# Reading the interface between a minibinder and a DUF7683 protein

The starting design is a 90-residue minibinder that rests mainly its first and fourth helices against the target, a DUF7683 domain-containing protein. All structures and binding effects here come from computation rather than experiment.

Target sequence: MKIIRVLEVWEKGMEGGFVGTLPLSNELPLDFLYSLFAAEQDKPDPEMKLSYLLDEARLEALQPFVEQAVDFSQFDYILSAHGVPDYE

Starting binder: SLYMDEFTYEKYVQLFRYAFKINRKDIEKDKELLSLFEEADRAIDQKDYEKLVEVANKILVQLNKVGLTELFKMIKALKRATPIYMARLQ

Modelled complex:
């Protein structure tokens, strides 16, 4: 099972809709990602398989791993992980 | 779709439950909001996904009234994921 990581993009506000997903680079180190959220975890998530709400600081920390420019002033973001079958 | 298998859907449920836990003190200041969160939690346990979507809509309205707008994205994400997951169960 290969894990792919995306940012879910949402328009802000009560009525703001789902916009789409932005892929995160394969070069994003798992240890780095884990460290961004370690202080907030209620239970351990060493593979970062759960979904996480992003604040501005965390979004800025992830920007180097996202080809598309992020804009926290216009959008809200959720870090998400999806399993896909891996043969290789 | 790979986006909404049971494993993926459970992540949105866990995000909701975690957010409910850490924001409990702010949520409980409004009895209506607390009741709606508890109703959503029961709907999840009962797998009553139509009820969950209905309650999620009410939660969004009540969050707006009390000004807990930082929670919109979590509720919207759960609300979107639920009918997608329901369709997969068919």

In binder helix 1, Phe7, Lys11 and Leu15 lie along the target loop from Lys49 to Leu53, while Tyr18 and Lys21 meet the target's acidic Glu40 and Asp42. Helix 3 touches target Met14. Helix 4 covers target Trp10 and the loop after it, and reaches Leu53 and Asp76.

Each round edits the baseline, the best binder so far. Edits carry forward only when they produce a new baseline.

## Lysine in place of Phe7

What happens when this aromatic residue in helix 1 becomes lysine? The modelled interaction gets much weaker. Phe7 lies against target Lys49, whereas the variant has no reliable placement. Lysine probably removes useful packing while bringing two positive charges together.

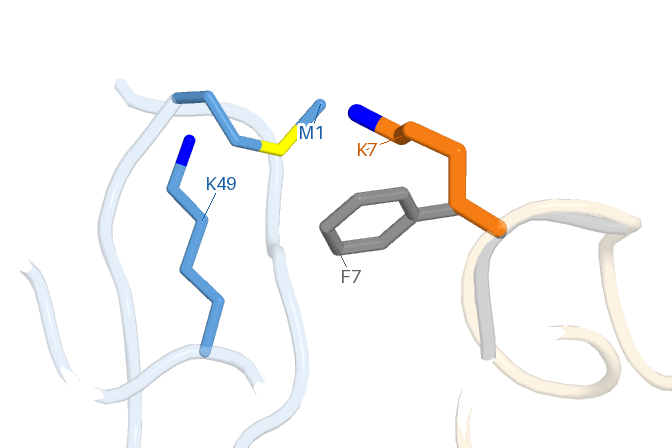
Lysine (orange) in place of Phe7 (gray), overlaid on the baseline pose, with target Met1 and Lys49 in blue. Dashes in these pictures mark polar contacts in a single prediction; the discussion ignores those that don't recur across predictions.

## Tryptophan in place of Lys76

How does tryptophan fare at this helix 4 position? It is predicted to be severely damaging. Lys76 rests against target Trp10 and Gly16 and hydrogen-bonds to the backbone of Glu11, Gly13 and Gly16. No dependable complex emerges with tryptophan, whose rigid ring presumably cannot reproduce those bonds.

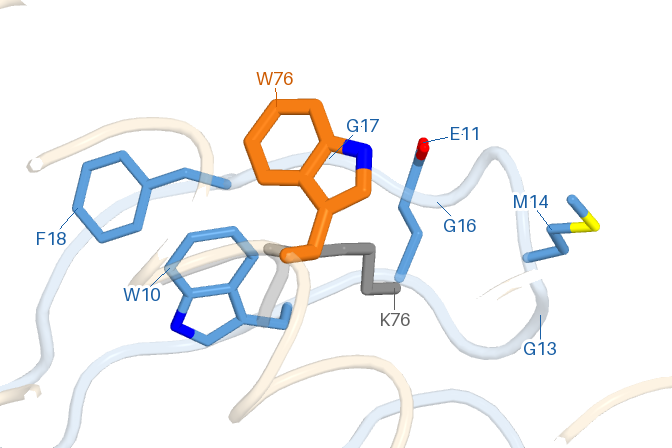
Tryptophan in place of Lys76, with target Trp10, Glu11, Gly13 and Gly16.

## Glutamine in place of Lys76

What about glutamine at the same position? The binder is predicted to bind more weakly, though the loss is smaller than with tryptophan. Its placement is uncertain. Glutamine can donate hydrogen bonds, but may lack the reach and charge that suit the target loop's carbonyls.

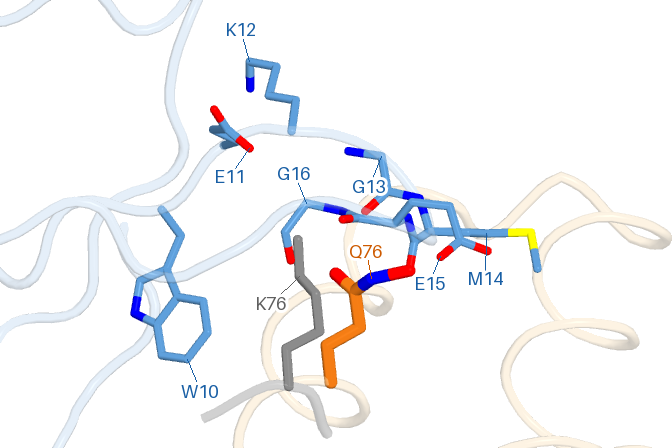
Glutamine in place of Lys76, beside the target stretch from Trp10 to Gly16.

## Glutamate in place of Ala77

What does glutamate do one residue further along? The modelled interface deteriorates sharply. Ala77 sits against target Trp10, and the variant finds no convincing pose. A longer, charged side chain likely fits poorly against that ring.

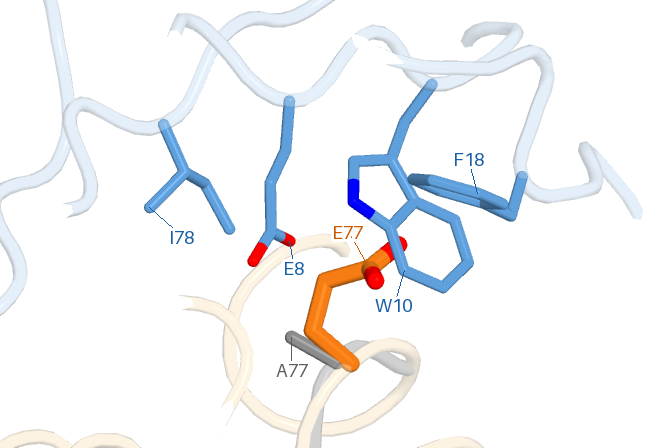
Glutamate in place of Ala77, overlaid on the baseline pose, with target Glu8, Trp10, Phe18 and Ile78.

## Glutamate in place of Thr8

And glutamate at position 8, in helix 1? The modelled interaction gets stronger, and this variant becomes the baseline. Threonine only grazes target His82, while glutamate hydrogen-bonds to it. That bond seems to outweigh the one lost between binder Lys11 and the backbone of target Lys49.

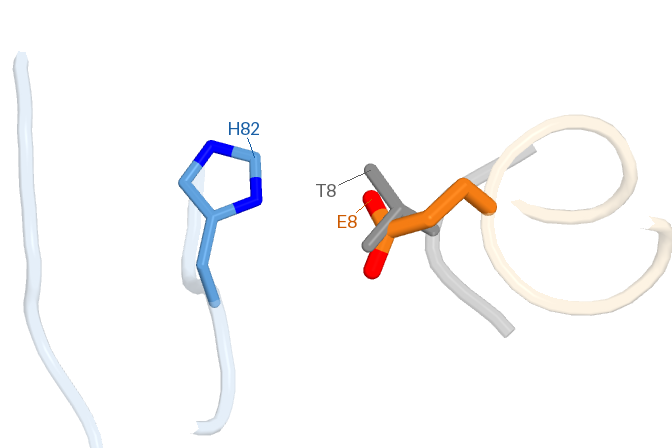
Glutamate in place of Thr8, with target His82.

## Asparagine in place of Ala77

How does uncharged asparagine do at position 77? It is computed to be highly unfavorable. Alanine's contact with target Trp10 again gives way to an uncertain pose. Since glutamate and asparagine both fare badly, size or polarity is a likelier cause than charge alone.

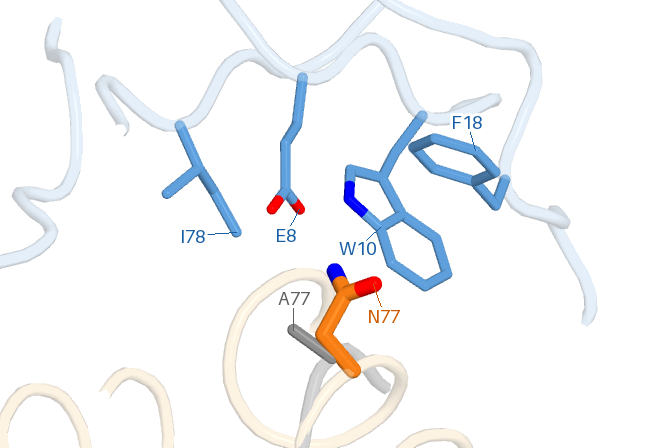
Asparagine in place of Ala77, overlaid on the baseline pose, with target Trp10, Phe18 and Ile78.

## Asparagine in place of Tyr18

What follows when this helix 1 tyrosine becomes asparagine? The design is predicted to bind more tightly and becomes the baseline. Tyrosine lies against target Glu40 and Asp42 and bonds to the Glu40 backbone, while asparagine only brushes them. Binder Ile22 gains contact with Glu40, so removing the ring may let the helix settle differently.

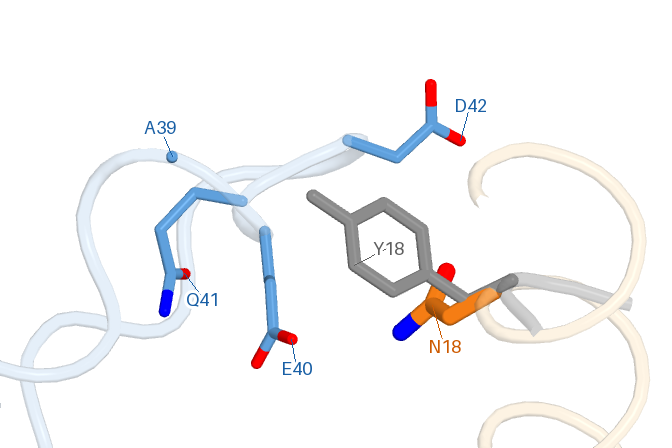
Asparagine in place of Tyr18, with target Glu40 and Asp42.

## Aspartate in place of Lys11

What comes of reversing this charge with aspartate? Predicted binding is far weaker. Lys11 leans on target Leu50 and hydrogen-bonds to the Ala81 backbone. Aspartate hardly reaches either, and its inability to donate a bond to a carbonyl probably adds to the cost.

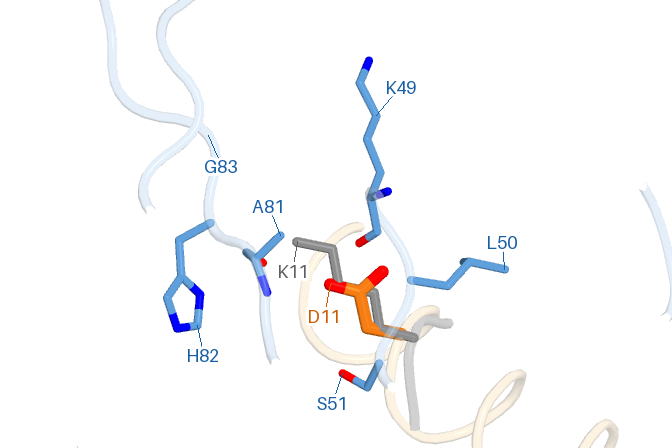
Aspartate in place of Lys11, with target Lys49, Leu50 and Ala81.

## Leucine in place of Met74

How does leucine compare with methionine in helix 4? It is predicted to be tolerated, with essentially no change, and the baseline keeps methionine. Both hydrophobic side chains touch target Leu53. Elsewhere, binder Glu8 loses its bond to target His82 and nears the target's own Glu8, and binder Leu15 leaves target Ile78, without evident net cost.

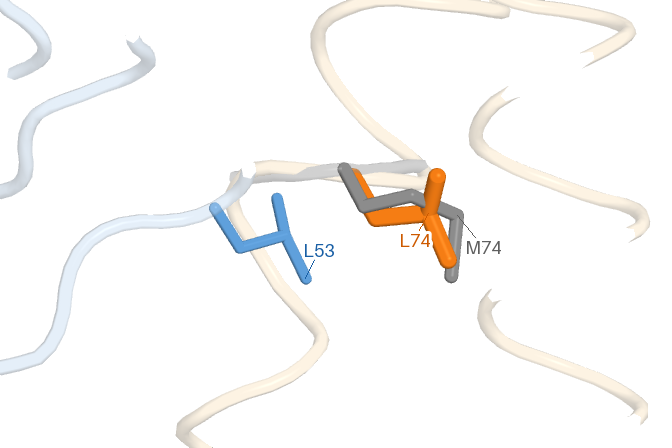
Leucine in place of Met74, with target Leu53.

## Methionine in place of Lys11

What is the effect of methionine at position 11? The modelled interaction gets weaker. Methionine touches target Ala81 but lacks lysine's backbone bond there and its contact with Leu50. The loss is milder than with aspartate, suggesting that length helps but cannot replace the amino group.

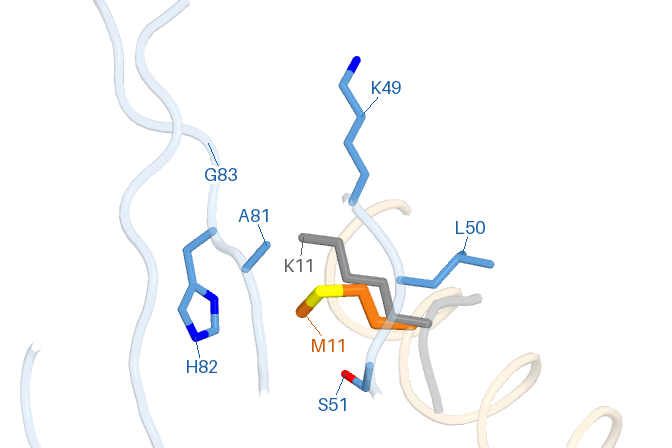
Methionine in place of Lys11, with target Leu50, Ala81 and His82.

## Phenylalanine in place of Met74

How does position 74 respond to phenylalanine? The modelled interface deteriorates greatly. The ring still meets target Leu53, but binder Leu15 loses that same partner. Binder Ile22 also leaves target Glu40, and binder Lys73 loses a backbone bond to target Leu54. The rigid bulk may displace both helices.

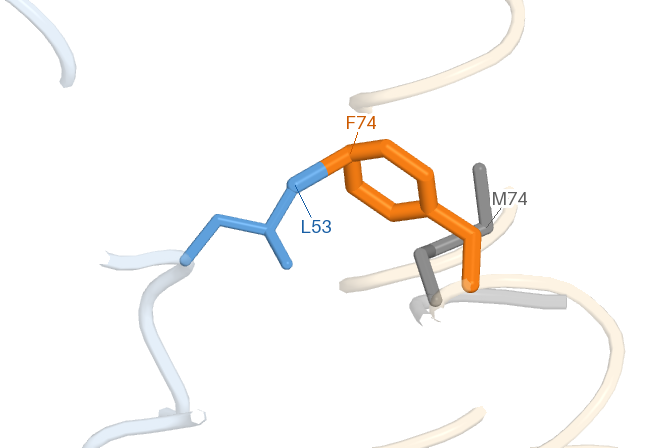
Phenylalanine in place of Met74, with target Leu53.

## Valine in place of Lys73

What if this helix 4 lysine becomes valine? The binder is predicted to bind much more tightly, making a new baseline. Lysine touches target Leu53, Asp76 and Ile78, with a salt bridge to Asp76 and a backbone bond to Leu54. Valine gives up both polar links and nestles against target Trp10, Asp76 and Ile78. Compact nonpolar packing appears to be worth more here than pairing charges.

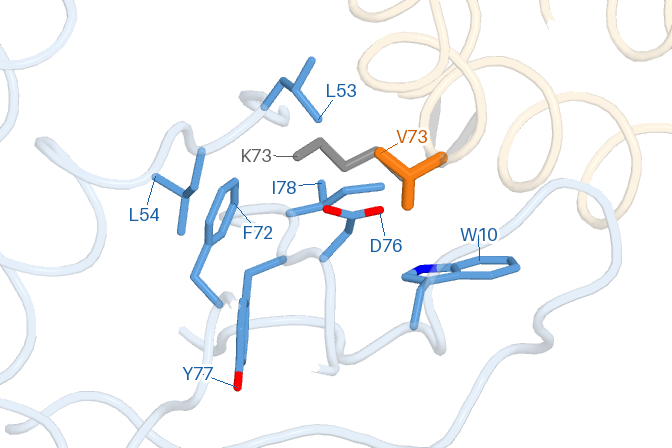
Valine in place of Lys73, with target Trp10, Leu53, Asp76 and Ile78.

## Lysine in place of Ile22, valine in place of Arg80

How do lysine at 22 and valine at 80 fare together? The pair is computed to be unfavorable. Lys22 replaces packing against target Glu40 with a salt bridge, but approaches the target's positive Arg58. Val80 keeps arginine's contact with target Trp10 and loses Phe18. Binder Phe7 also leaves target Lys49. This round cannot apportion the loss between the edits.

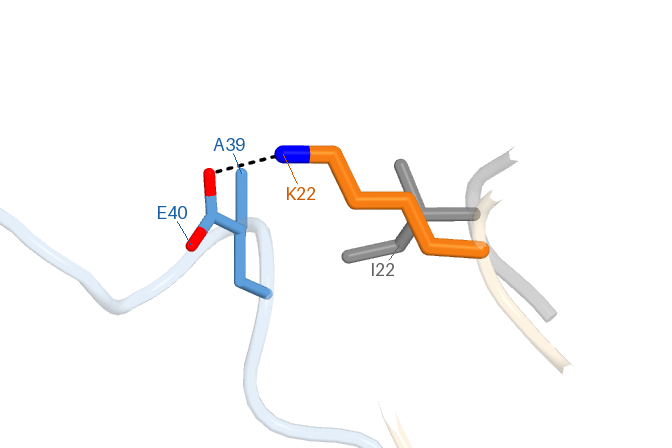
Lysine in place of Ile22, with target Ala39 and Glu40.

## Arginine in place of Lys76

What does arginine, also positive, do at position 76? It is predicted to be damaging. The backbone bonds to target Glu11, Gly13 and Gly16 persist, but packing shifts from Trp10 to Glu15, and binder Leu60 loses target Met14. Lysine's slimmer shape apparently matters alongside its charge.

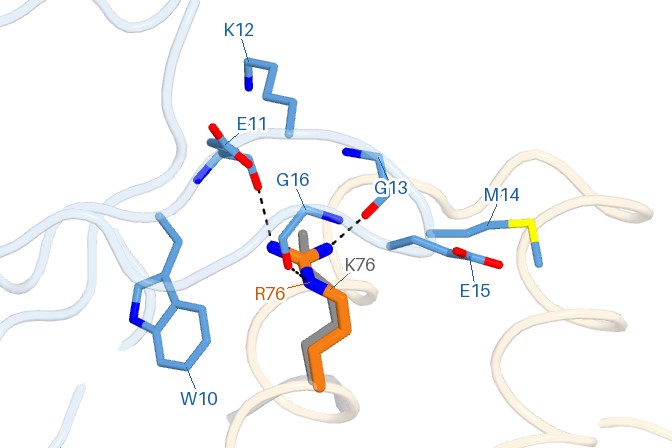
Arginine in place of Lys76, with target Trp10, Glu11, Gly13, Glu15 and Gly16.

## Arginine in place of Lys21, valine in place of Met74

What results from combining arginine at 21 with valine at 74? The modelled interface improves, and both edits enter the baseline. Arg21 stays against target Asp42, trading lysine's salt bridge for backbone bonds to Ala39 and Glu40. Val74 touches target Leu53, which Met74 no longer steadily contacts by this round, and binder Asn18 settles against target Glu40. Neither edit can be credited alone.

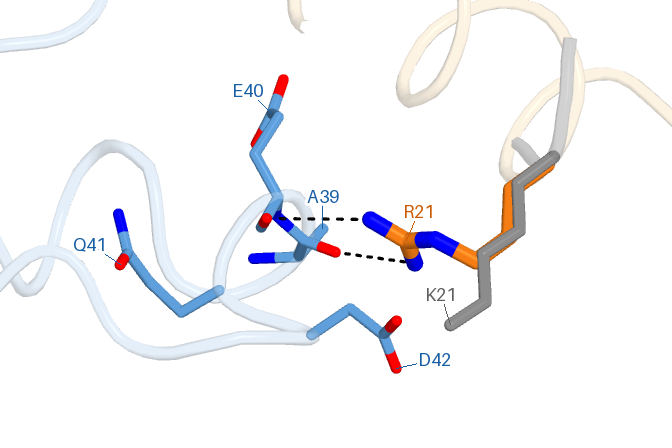
Arginine in place of Lys21, with target Ala39, Glu40 and Asp42.

## Tyrosine in place of Asn18

How does tyrosine fare at position 18 among these new neighbours? The variant is predicted to bind more weakly, so asparagine stays. Both residues touch target Glu40. With tyrosine, binder Arg21 exchanges its backbone bonds for a salt bridge to target Asp42, and binder Val73 gains target Leu53. The ring may again hinder nearby residues from seating well.

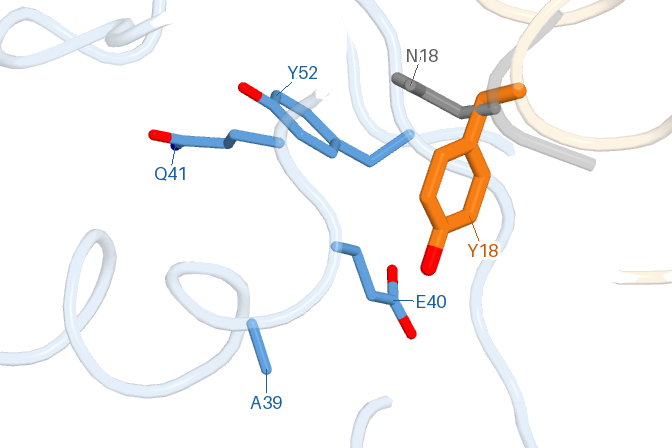
Tyrosine in place of Asn18, with target Ala39, Glu40 and Tyr52.

## What this target wants from a binder

The best design in the series carries Glu8, Asn18, Arg21, Val73 and Val74. It has a confidently modelled interface and is predicted to bind far more tightly than the start.

Its sequence: SLYMDEFEYEKYVQLFRNAFRINRKDIEKDKELLSLFEEADRAIDQKDYEKLVEVANKILVQLNKVGLTELFVVIKALKRATPIYMARLQ

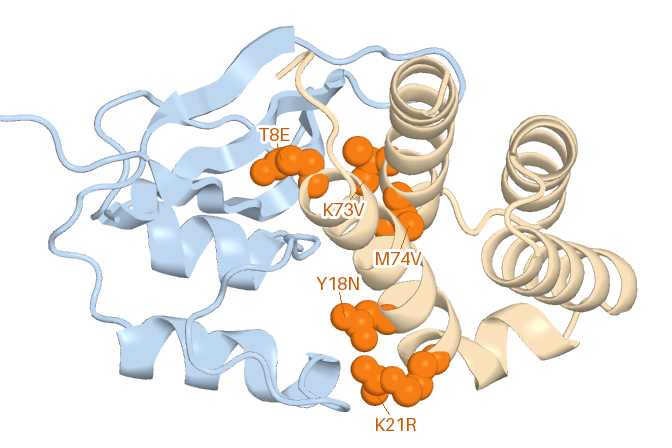
The final complex, with the target pale blue, the binder pale orange and side chains that differ from the start as orange spheres.

In binder helix 4, the predictions favor close packing around target Trp10: compact, nonpolar Val73, tiny Ala77, and Lys76 bonding to the adjacent loop backbone. Binder Arg80 spans target Trp10 and Phe18, though its contribution is never isolated. Position 74 suits a modest, nonaromatic hydrophobic residue beside target Leu53.

In helix 1, they favor Phe7 against target Lys49, glutamate at 8 reaching target His82, and Lys11 bonding to the backbone of target Ala81. Near target Glu40, they prefer the smaller asparagine at 18, with Arg21 supported only in combination with Val74.

The predictions argue against replacing binder Lys11 or Lys76, lysine at 7, larger polar residues at 77, and aromatic bulk at 18 or 74. Shape fit and backbone hydrogen bonds generally appear to count for more on this surface than salt bridges.